Biochemist: A phenylalanine in one loop catches my eye on this target, a CASTOR ACT domain-containing protein.

The target sequence is MELKKLNLDLTVCKVANIQAIDLTKDFYFIGKTDEEISLVCKTEDTPSETTEREDGWRGFRIQGVLDFSLIGILSKISGILADHKIGIFAVSTFNTDYILVKSENFDRAMDVLSKEGYTVL

The starting 92-residue minibinder is SNAFGFSLLRAKEEVDEDGNTLILRLYRNKDDTYRVQAFFTPAGASEETPSGFVYFQNLKDKSPAEQAAAVDEMIADAKEILELIREQLAAQ

Computed backbone of the complex, before any changes:
């Protein structure tokens, strides 16, 4: 199982409306509920007006899996990291899941997953 | 709750006349939380650079008919986002 590290500094934030987001950027995820609009983006792409903002996220993605088996894989990875007191923020895309951790935990997270048998690229 | 609690109910993929790929996926959790995902992949894109939209709504207090109507509305909202992405990229 291969995990690919992102070379990105990421921000998790909230915005008041979709129009605050530049949809032409090349990396973002938008989550909407009846209570909030959340955005994951590169820190350099963060909208100028946010209602909440948390910088200092880094991430990796699951490689080479394109079907519903990803649900079981995400559960296993999150459980491994939780056992080491590493919290995650997970985002699903068309091809895979992206897993975010706080920057201070990133190297430790990669080391833990490598020792569990994942190939970290 | 359970990290893999969502079941895929429907998926639709289409390629538009410009070669862009538009994806919609509908999921449901055991607690009647519904999730609609929408993805837009421009023609010729070779990297897994995600640009996506996710809409969640818990509908446990709704009748089956009300749930169906709410889901139709969530899907319509997701399609509108896909059109906004297409329009903004075309304006670049």
């Amino acid at each position: 199982m291969e995990l690919k590290k992102l070379n990105l500094d990421l921000t998790v934030c909230k915005v008041a409306n979709i129009q605050a987001i530049d949809l032409t950027k090349d990396f973002y995820f938008i989550g909407k509920t009846d209570e909030e609009i959340s955005l994951v983006c590169k820190t350099e792409d963060t909208p100028s007006e946010t209602t909440e903002r948390e910088d200092g996220w880094r991430g990796f993605r699951i490689q080479g899996v394109l079907d519903f088996s990803l649900i079981g894989i995400l559960s296993k990875i999150s459980g491994i990291l939780a056992d080491h007191k590493i919290g995650i923020f997970a985002v699903s895309t068309f091809n895979t899941d992206y897993i975010l951790v706080k920057s201070e935990n990133f190297d430790r997270a990669m080391d833990v997953l490598s020792k569990e048998g994942y190939t970290v690229l | 709750s359970n990290a893999f609690g969502f079941s895929l109910l429907r998926a639709k993929e289409e390629v538009d006349e410009d070669g862009n790929t538009l994806i919609l996926r509908l999921y449901r959790n055991k607690d009647d939380t519904y999730r609609v995902q929408a993805f837009f992949t421009p023609a010729g894109a070779s990297e897994e650079t995600p640009s996506g939209f996710v809409y969640f709504q818990n509908l446990k207090d709704k009748s089956p008919a009300e749930q169906a109507a709410a889901v139709d509305e969530m899907i319509a909202d997701a399609k509108e986002i896909l059109e906004l992405i297409r329009e903004q990229l075309a304006a670049q």

Structural biologist: That is target Phe94, which rests against the binder's sheet. Nearby, the binder's fourth strand pairs with the target strand from Tyr28 to Lys32, and its helix lies against target Leu23 and Thr24. All structures and binding effects here are computed, not measured.

Biochemist: Binder loop residue Thr49 touches target Asp26 and Phe27, and Gln92 hydrogen-bonds to target Thr24. Would Thr49Asn with Gln92His make the binder better?

Structural biologist: Probably not; it looks worse. No reliable bound arrangement emerges to show which mutation is responsible, and the start stays ahead.

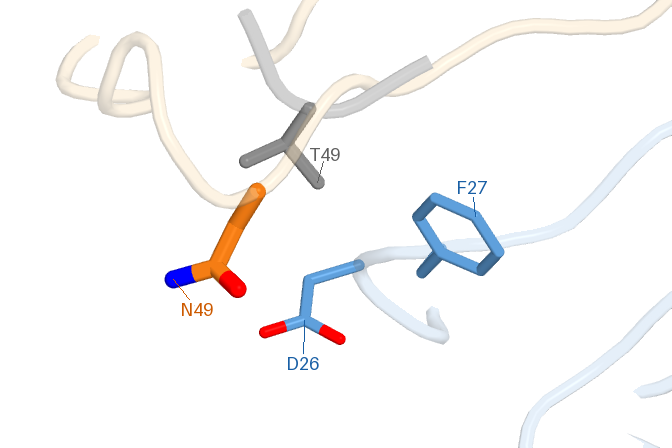
Thr49Asn is shown with the old side chain gray, the new one orange, and target Asp26 and Phe27 blue. Each close-up shows one of several predicted models, with close polar atoms joined by dashes; the description keeps to bonds found in a majority of the models.

Biochemist: Binder Pro50, on the pairing strand, touches target Phe27, Phe29, Thr93 and Tyr98, and its backbone bonds to Tyr28. Is binding increased, decreased or unchanged by Pro50Leu?

Structural biologist: Greatly increased, in the prediction, so it carries forward. Leucine nestles among target Phe27, Tyr28, Phe29 and Tyr98 and adds a backbone hydrogen bond to Asp26. Proline lacks an amide hydrogen, so leucine probably extends the strand pairing while suiting the aromatic surroundings.

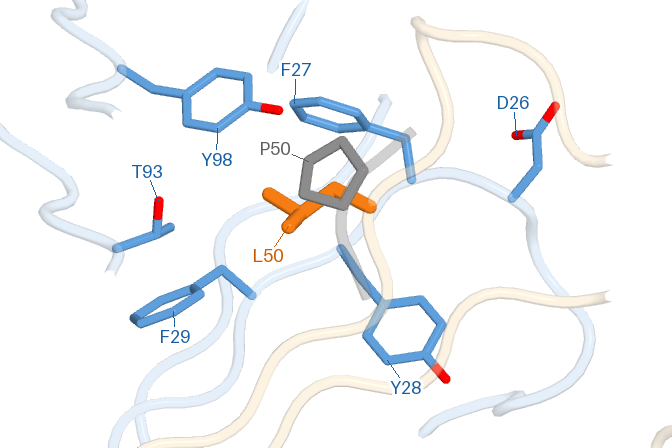
Pro50Leu is shown among target Asp26, Phe27, Tyr28, Phe29 and Tyr98.

Biochemist: Binder loop residue Ala3 grazes target Ser92, while Phe56 pairs with target Lys32 and touches Thr33. Are Ala3Ile and Phe56Tyr likely to reinforce the interaction?

Structural biologist: No, they likely leave it as is. Isoleucine finds no lasting contact and tyrosine repeats phenylalanine's, though binder Glu47 loses a salt bridge to target Arg61. Neither is kept.

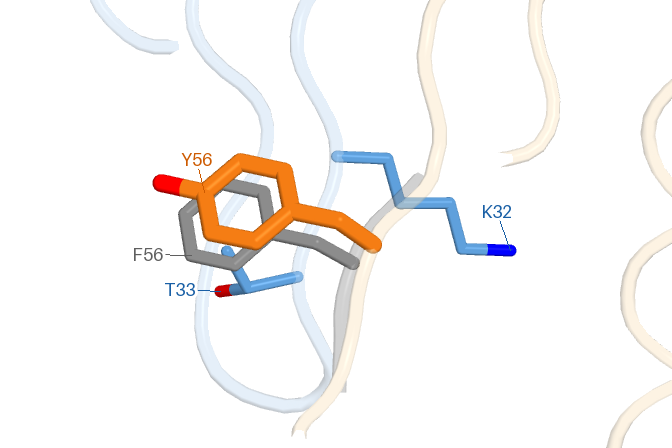
Phe56Tyr appears beside target Lys32 and Thr33.

Biochemist: On the pairing strand, Tyr55 touches target Lys32 and Thr33 and hydrogen-bonds to Asp34, which binder Gln57 also touches. Do Tyr55Asp and Gln57Asn do anything to binding?

Structural biologist: Yes, they are predicted to weaken it, and are dropped. Aspartate forms a salt bridge with target Lys32, but these positions lose hold of Thr33 and Asp34. The charge pair apparently cannot make up for that.

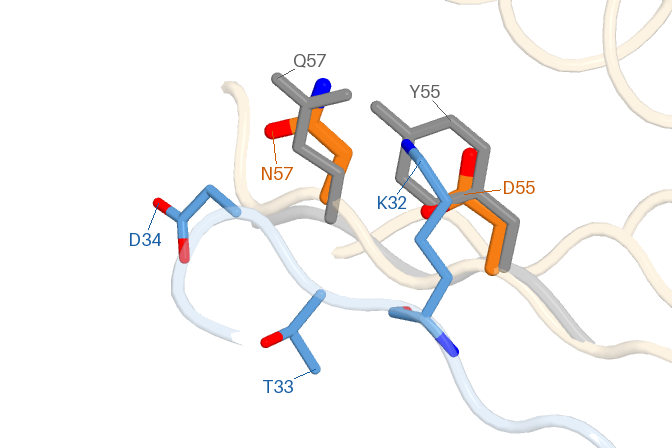
Tyr55Asp and Gln57Asn are drawn with target Lys32, Thr33 and Asp34.

Biochemist: Ile85 in the binder's helix rests on target Leu23. Would Ile85Thr be an improvement?

Structural biologist: Probably not; it looks unchanged, so isoleucine stays. Threonine, also branched, still reaches Leu23, which may suffice. Elsewhere, binder Arg25 gains a salt bridge to target Asp67.

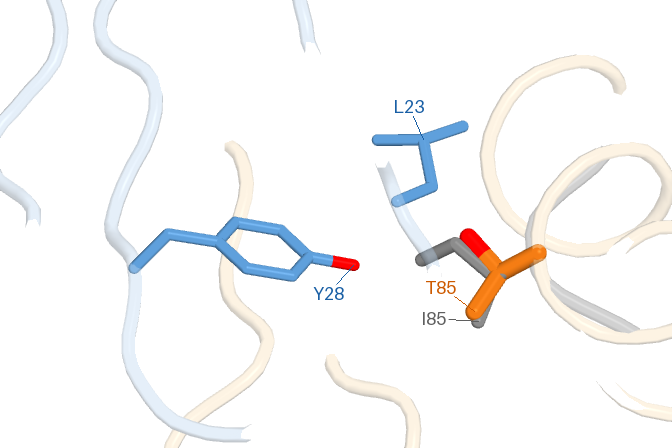
Ile85Thr is shown near target Leu23 and Tyr28.

Biochemist: Binder strand residue Phe53 covers target Ile30 and Lys32, and Phe56 touches target Thr33. How would you classify Phe53Ala with Phe56Leu?

Structural biologist: Predicted binding is unchanged, and neither is kept. Leucine preserves the contacts at 56, alanine only brushes target Phe29 and Ile30, and binder Ser51 and Tyr55 lose hydrogen bonds. Backbone pairing may matter more than either ring.

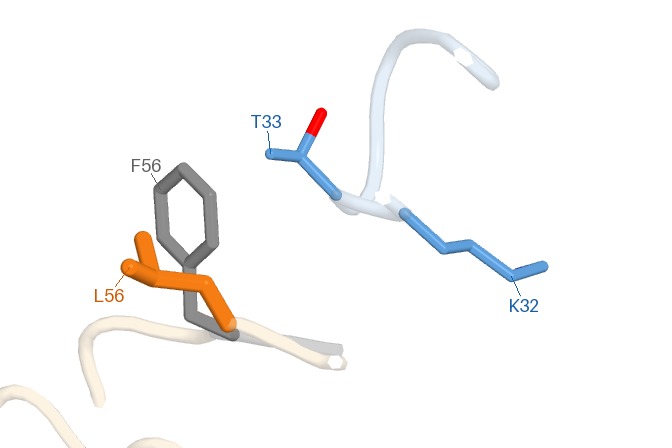
Phe56Leu appears with target Lys32 and Thr33.

Biochemist: Binder Leu50 sits in the target's aromatic patch, and helix residue Leu89 meets target Thr24. Are Leu50Phe and Leu89Glu likely to reinforce binding?

Structural biologist: No, they likely undermine it severely, so both leucines stay. No dependable complex is predicted. The ring might crowd the patch or the charge might be unwelcome, but I cannot separate them.

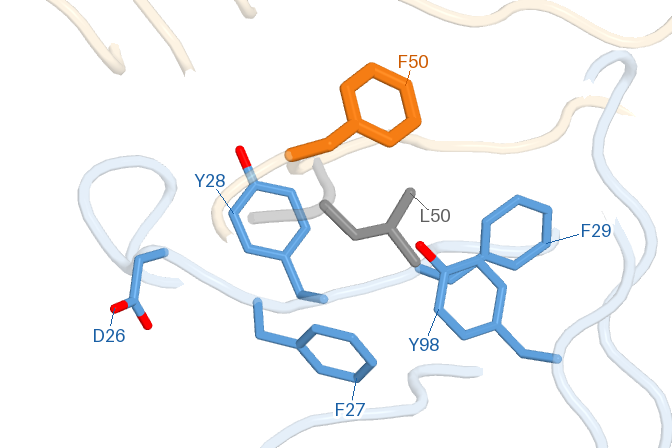
Leu50Phe is overlaid on the earlier design's pose, beside target Phe27, Tyr28, Phe29 and Tyr98.

Biochemist: Binder helix residue Leu84 only skims target Leu23. Does Leu84Phe, with Leu50Tyr in the aromatic patch, affect binding at all?

Structural biologist: Yes, it is expected to weaken sharply, and the pair is dropped. The binder cannot be placed reliably. Both mutations add bulk, so either could interfere.

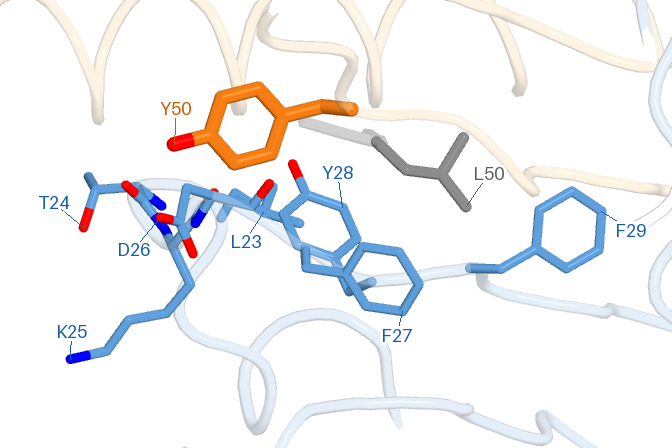
Leu50Tyr is overlaid on the earlier design's pose, with target residues Leu23 through Phe29.

Biochemist: Would Leu84Phe alone, at that glancing contact, make the binder better?

Structural biologist: Probably not; it looks far worse, again without a trustworthy pose, so leucine stays. A ring may disturb how the helix sits. This could account for the previous result, leaving tyrosine at 50 unjudged.

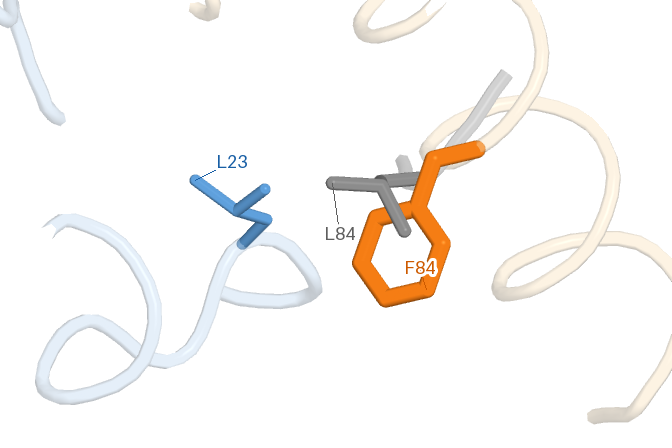
Leu84Phe is shown beside target Leu23.

Biochemist: Leu50Lys and Tyr55Lys replace the binder's contacts with the aromatic patch and with target Lys32 through Asp34. Is binding increased, decreased or unchanged?

Structural biologist: Greatly decreased, by prediction, with no convincing complex, so neither is kept. Burying a charge among rings could be costly, as could placing lysine beside target Lys32.

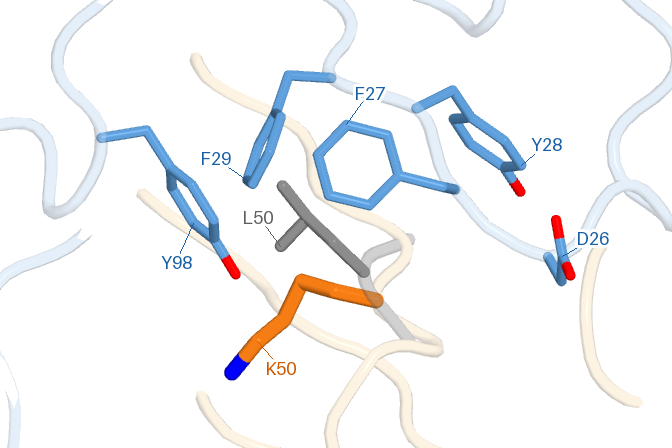
Leu50Lys is drawn with target Asp26, Phe27, Tyr28, Phe29 and Tyr98.

Biochemist: Binder helix residue Gln88 leans on target Leu23 and hydrogen-bonds to its backbone. Is Gln88Glu likely to reinforce the interaction?

Structural biologist: No, it likely undermines it badly, and glutamine stays. There is no reliable pose to inspect, but glutamate cannot donate a hydrogen bond to a backbone carbonyl, and target Asp22 might repel it.

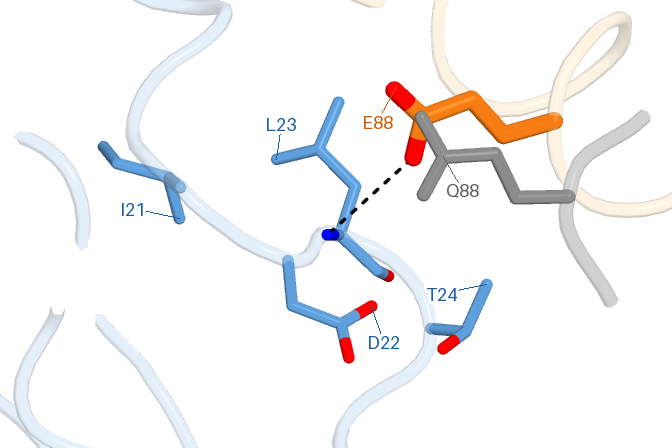
Gln88Glu appears near target Ile21, Asp22, Leu23 and Thr24.

Biochemist: Binder Gln57 and Leu89 touch target Asp34 and Thr24, respectively. Do Gln57Leu and Leu89Lys do anything to binding?

Structural biologist: Not really; they are predicted to be neutral and are left behind. Leucine still meets Asp34, lysine bonds to target Lys25's backbone, and binder Glu48 reaches target Asn7 and Leu8. Lost polar contacts from binder Glu47 and Tyr55 may offset those gains.

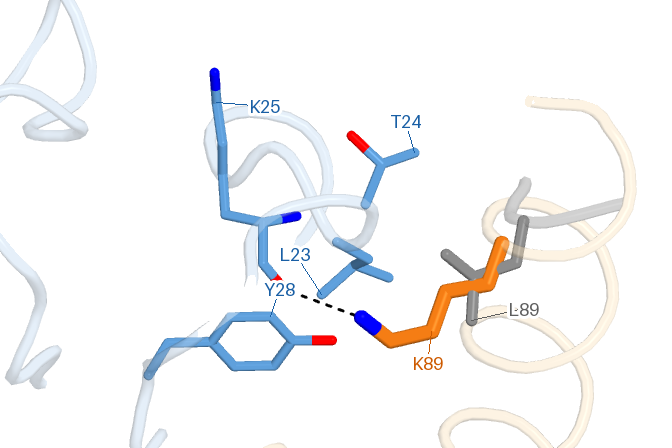
Leu89Lys is shown with target Leu23, Thr24, Lys25 and Tyr28.

Biochemist: Binder Val54 touches target Phe29 and pairs with Ile30 and Lys32; binder Phe56 pairs with Lys32 and touches Thr33. Would Val54Glu with Phe56Thr improve on the best design so far?

Structural biologist: Probably, yes, and both carry forward. The backbone bonds persist and glutamate still touches Phe29, while threonine loses Thr33 and binder Leu50 loses Phe29. These contacts do not explain the gain.

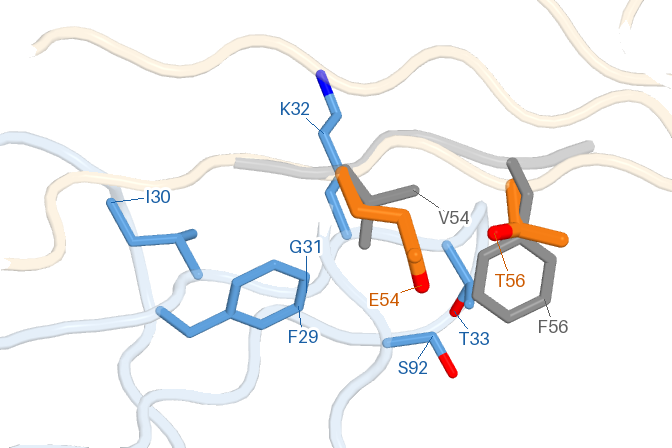
Val54Glu and Phe56Thr are drawn with target Phe29 through Thr33, and Ser92.

Biochemist: Binder strand residue Ser51 touches and hydrogen-bonds to target Tyr28. How would you classify Ser51Ala?

Structural biologist: Modelled binding is unchanged, so serine stays. Alanine keeps the packing without the hydrogen bond, and binder Glu48 loses its salt bridge to target Arg61. Both bonds seem dispensable.

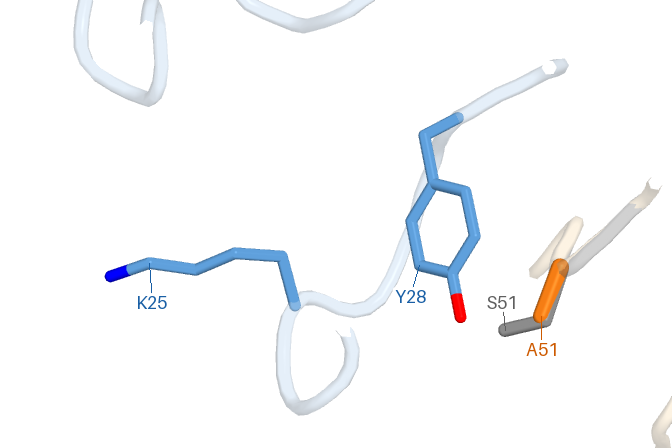
Ser51Ala appears beside target Lys25 and Tyr28.

Biochemist: Binder Glu54 now lies against target Phe29, paired with Ile30 and Lys32. Is Glu54Gln likely to reinforce the interaction?

Structural biologist: No, it likely leaves it as is, and glutamate stays. Glutamine makes the same contacts, suggesting that the negative charge is unnecessary.

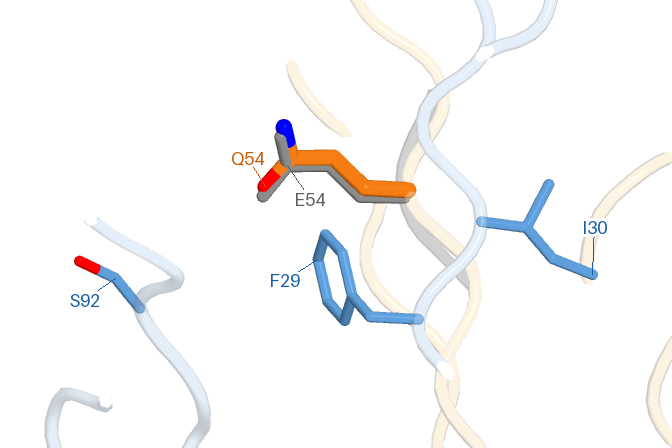
Glu54Gln is shown with target Phe29, Ile30 and Ser92.

Biochemist: Binder Gln57 rests against target Asp34. Does Gln57Met do anything at all?

Structural biologist: Not really; it is computed to be neutral and is not kept. Methionine holds that contact, which apparently needs no polar group. Binder Glu48 again loses its salt bridge.

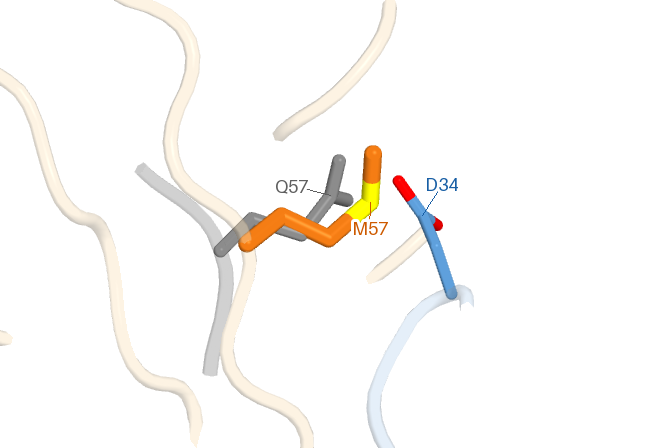
Gln57Met is drawn beside target Asp34.

Biochemist: Arg25, on the binder's second strand, touches target Phe94 and bonds to its backbone, while binder Phe53 covers target Ile30 and Lys32. Would Arg25Ala with Phe53Tyr make the binder better?

Structural biologist: Probably, yes, and both are kept. Tyrosine retains the ring's contacts. Alanine loses the hydrogen bond but still touches Phe94, now joined by binder Leu8 and Ala11. Removing arginine may let Phe94 settle onto a nonpolar surface, though neither mutation can be credited alone.

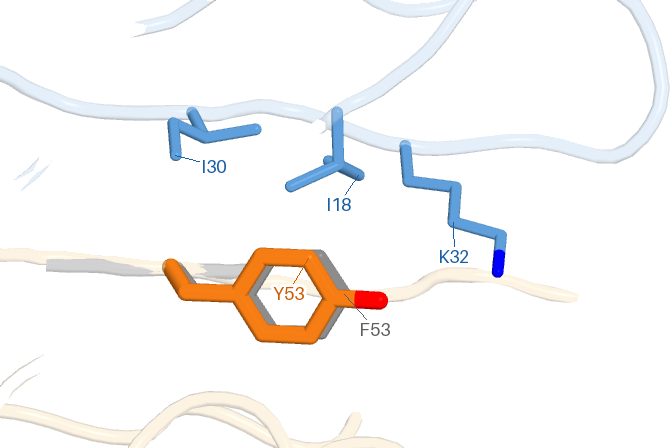
Phe53Tyr appears with target Ile18, Ile30 and Lys32.

Biochemist: Which design ranks best overall?

Structural biologist: The one combining Arg25Ala, Pro50Leu, Phe53Tyr, Val54Glu and Phe56Thr. It is predicted to bind far better than the start, with a confidently modelled interface.

Its sequence is SNAFGFSLLRAKEEVDEDGNTLILALYRNKDDTYRVQAFFTPAGASEETLSGYEYTQNLKDKSPAEQAAAVDEMIADAKEILELIREQLAAQ

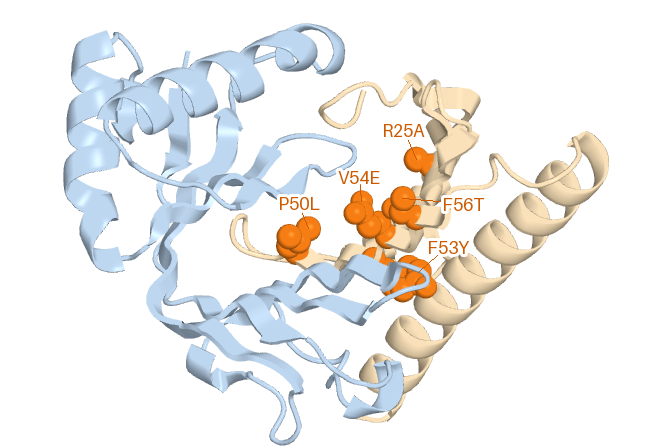
The final complex shows the target pale blue, the binder pale orange, and side chains that differ from the start as orange spheres.

Biochemist: So what does this target want from a binder?

Structural biologist: The predictions favor a strand whose backbone, at binder positions 50, 52, 54 and 56, pairs along target Asp26 to Lys32. They favor leucine at 50 for the aromatic patch and tyrosine at 55 against target Lys32 and Thr33. Target Phe94 seems to suit a nonpolar bed of binder Leu8, Ala11, Ile23, Ala25 and Phe39, while target Leu23 suits binder Leu84 and the hydrogen-bond donor Gln88. Binder positions 51, 53, 54, 56, 57 and 85 look more tolerant.

The predictions disfavor proline at 50, phenylalanine at 84 and glutamate at 88. Rings or lysine at 50, and charges at 55, also look risky, though that evidence comes only from paired mutations.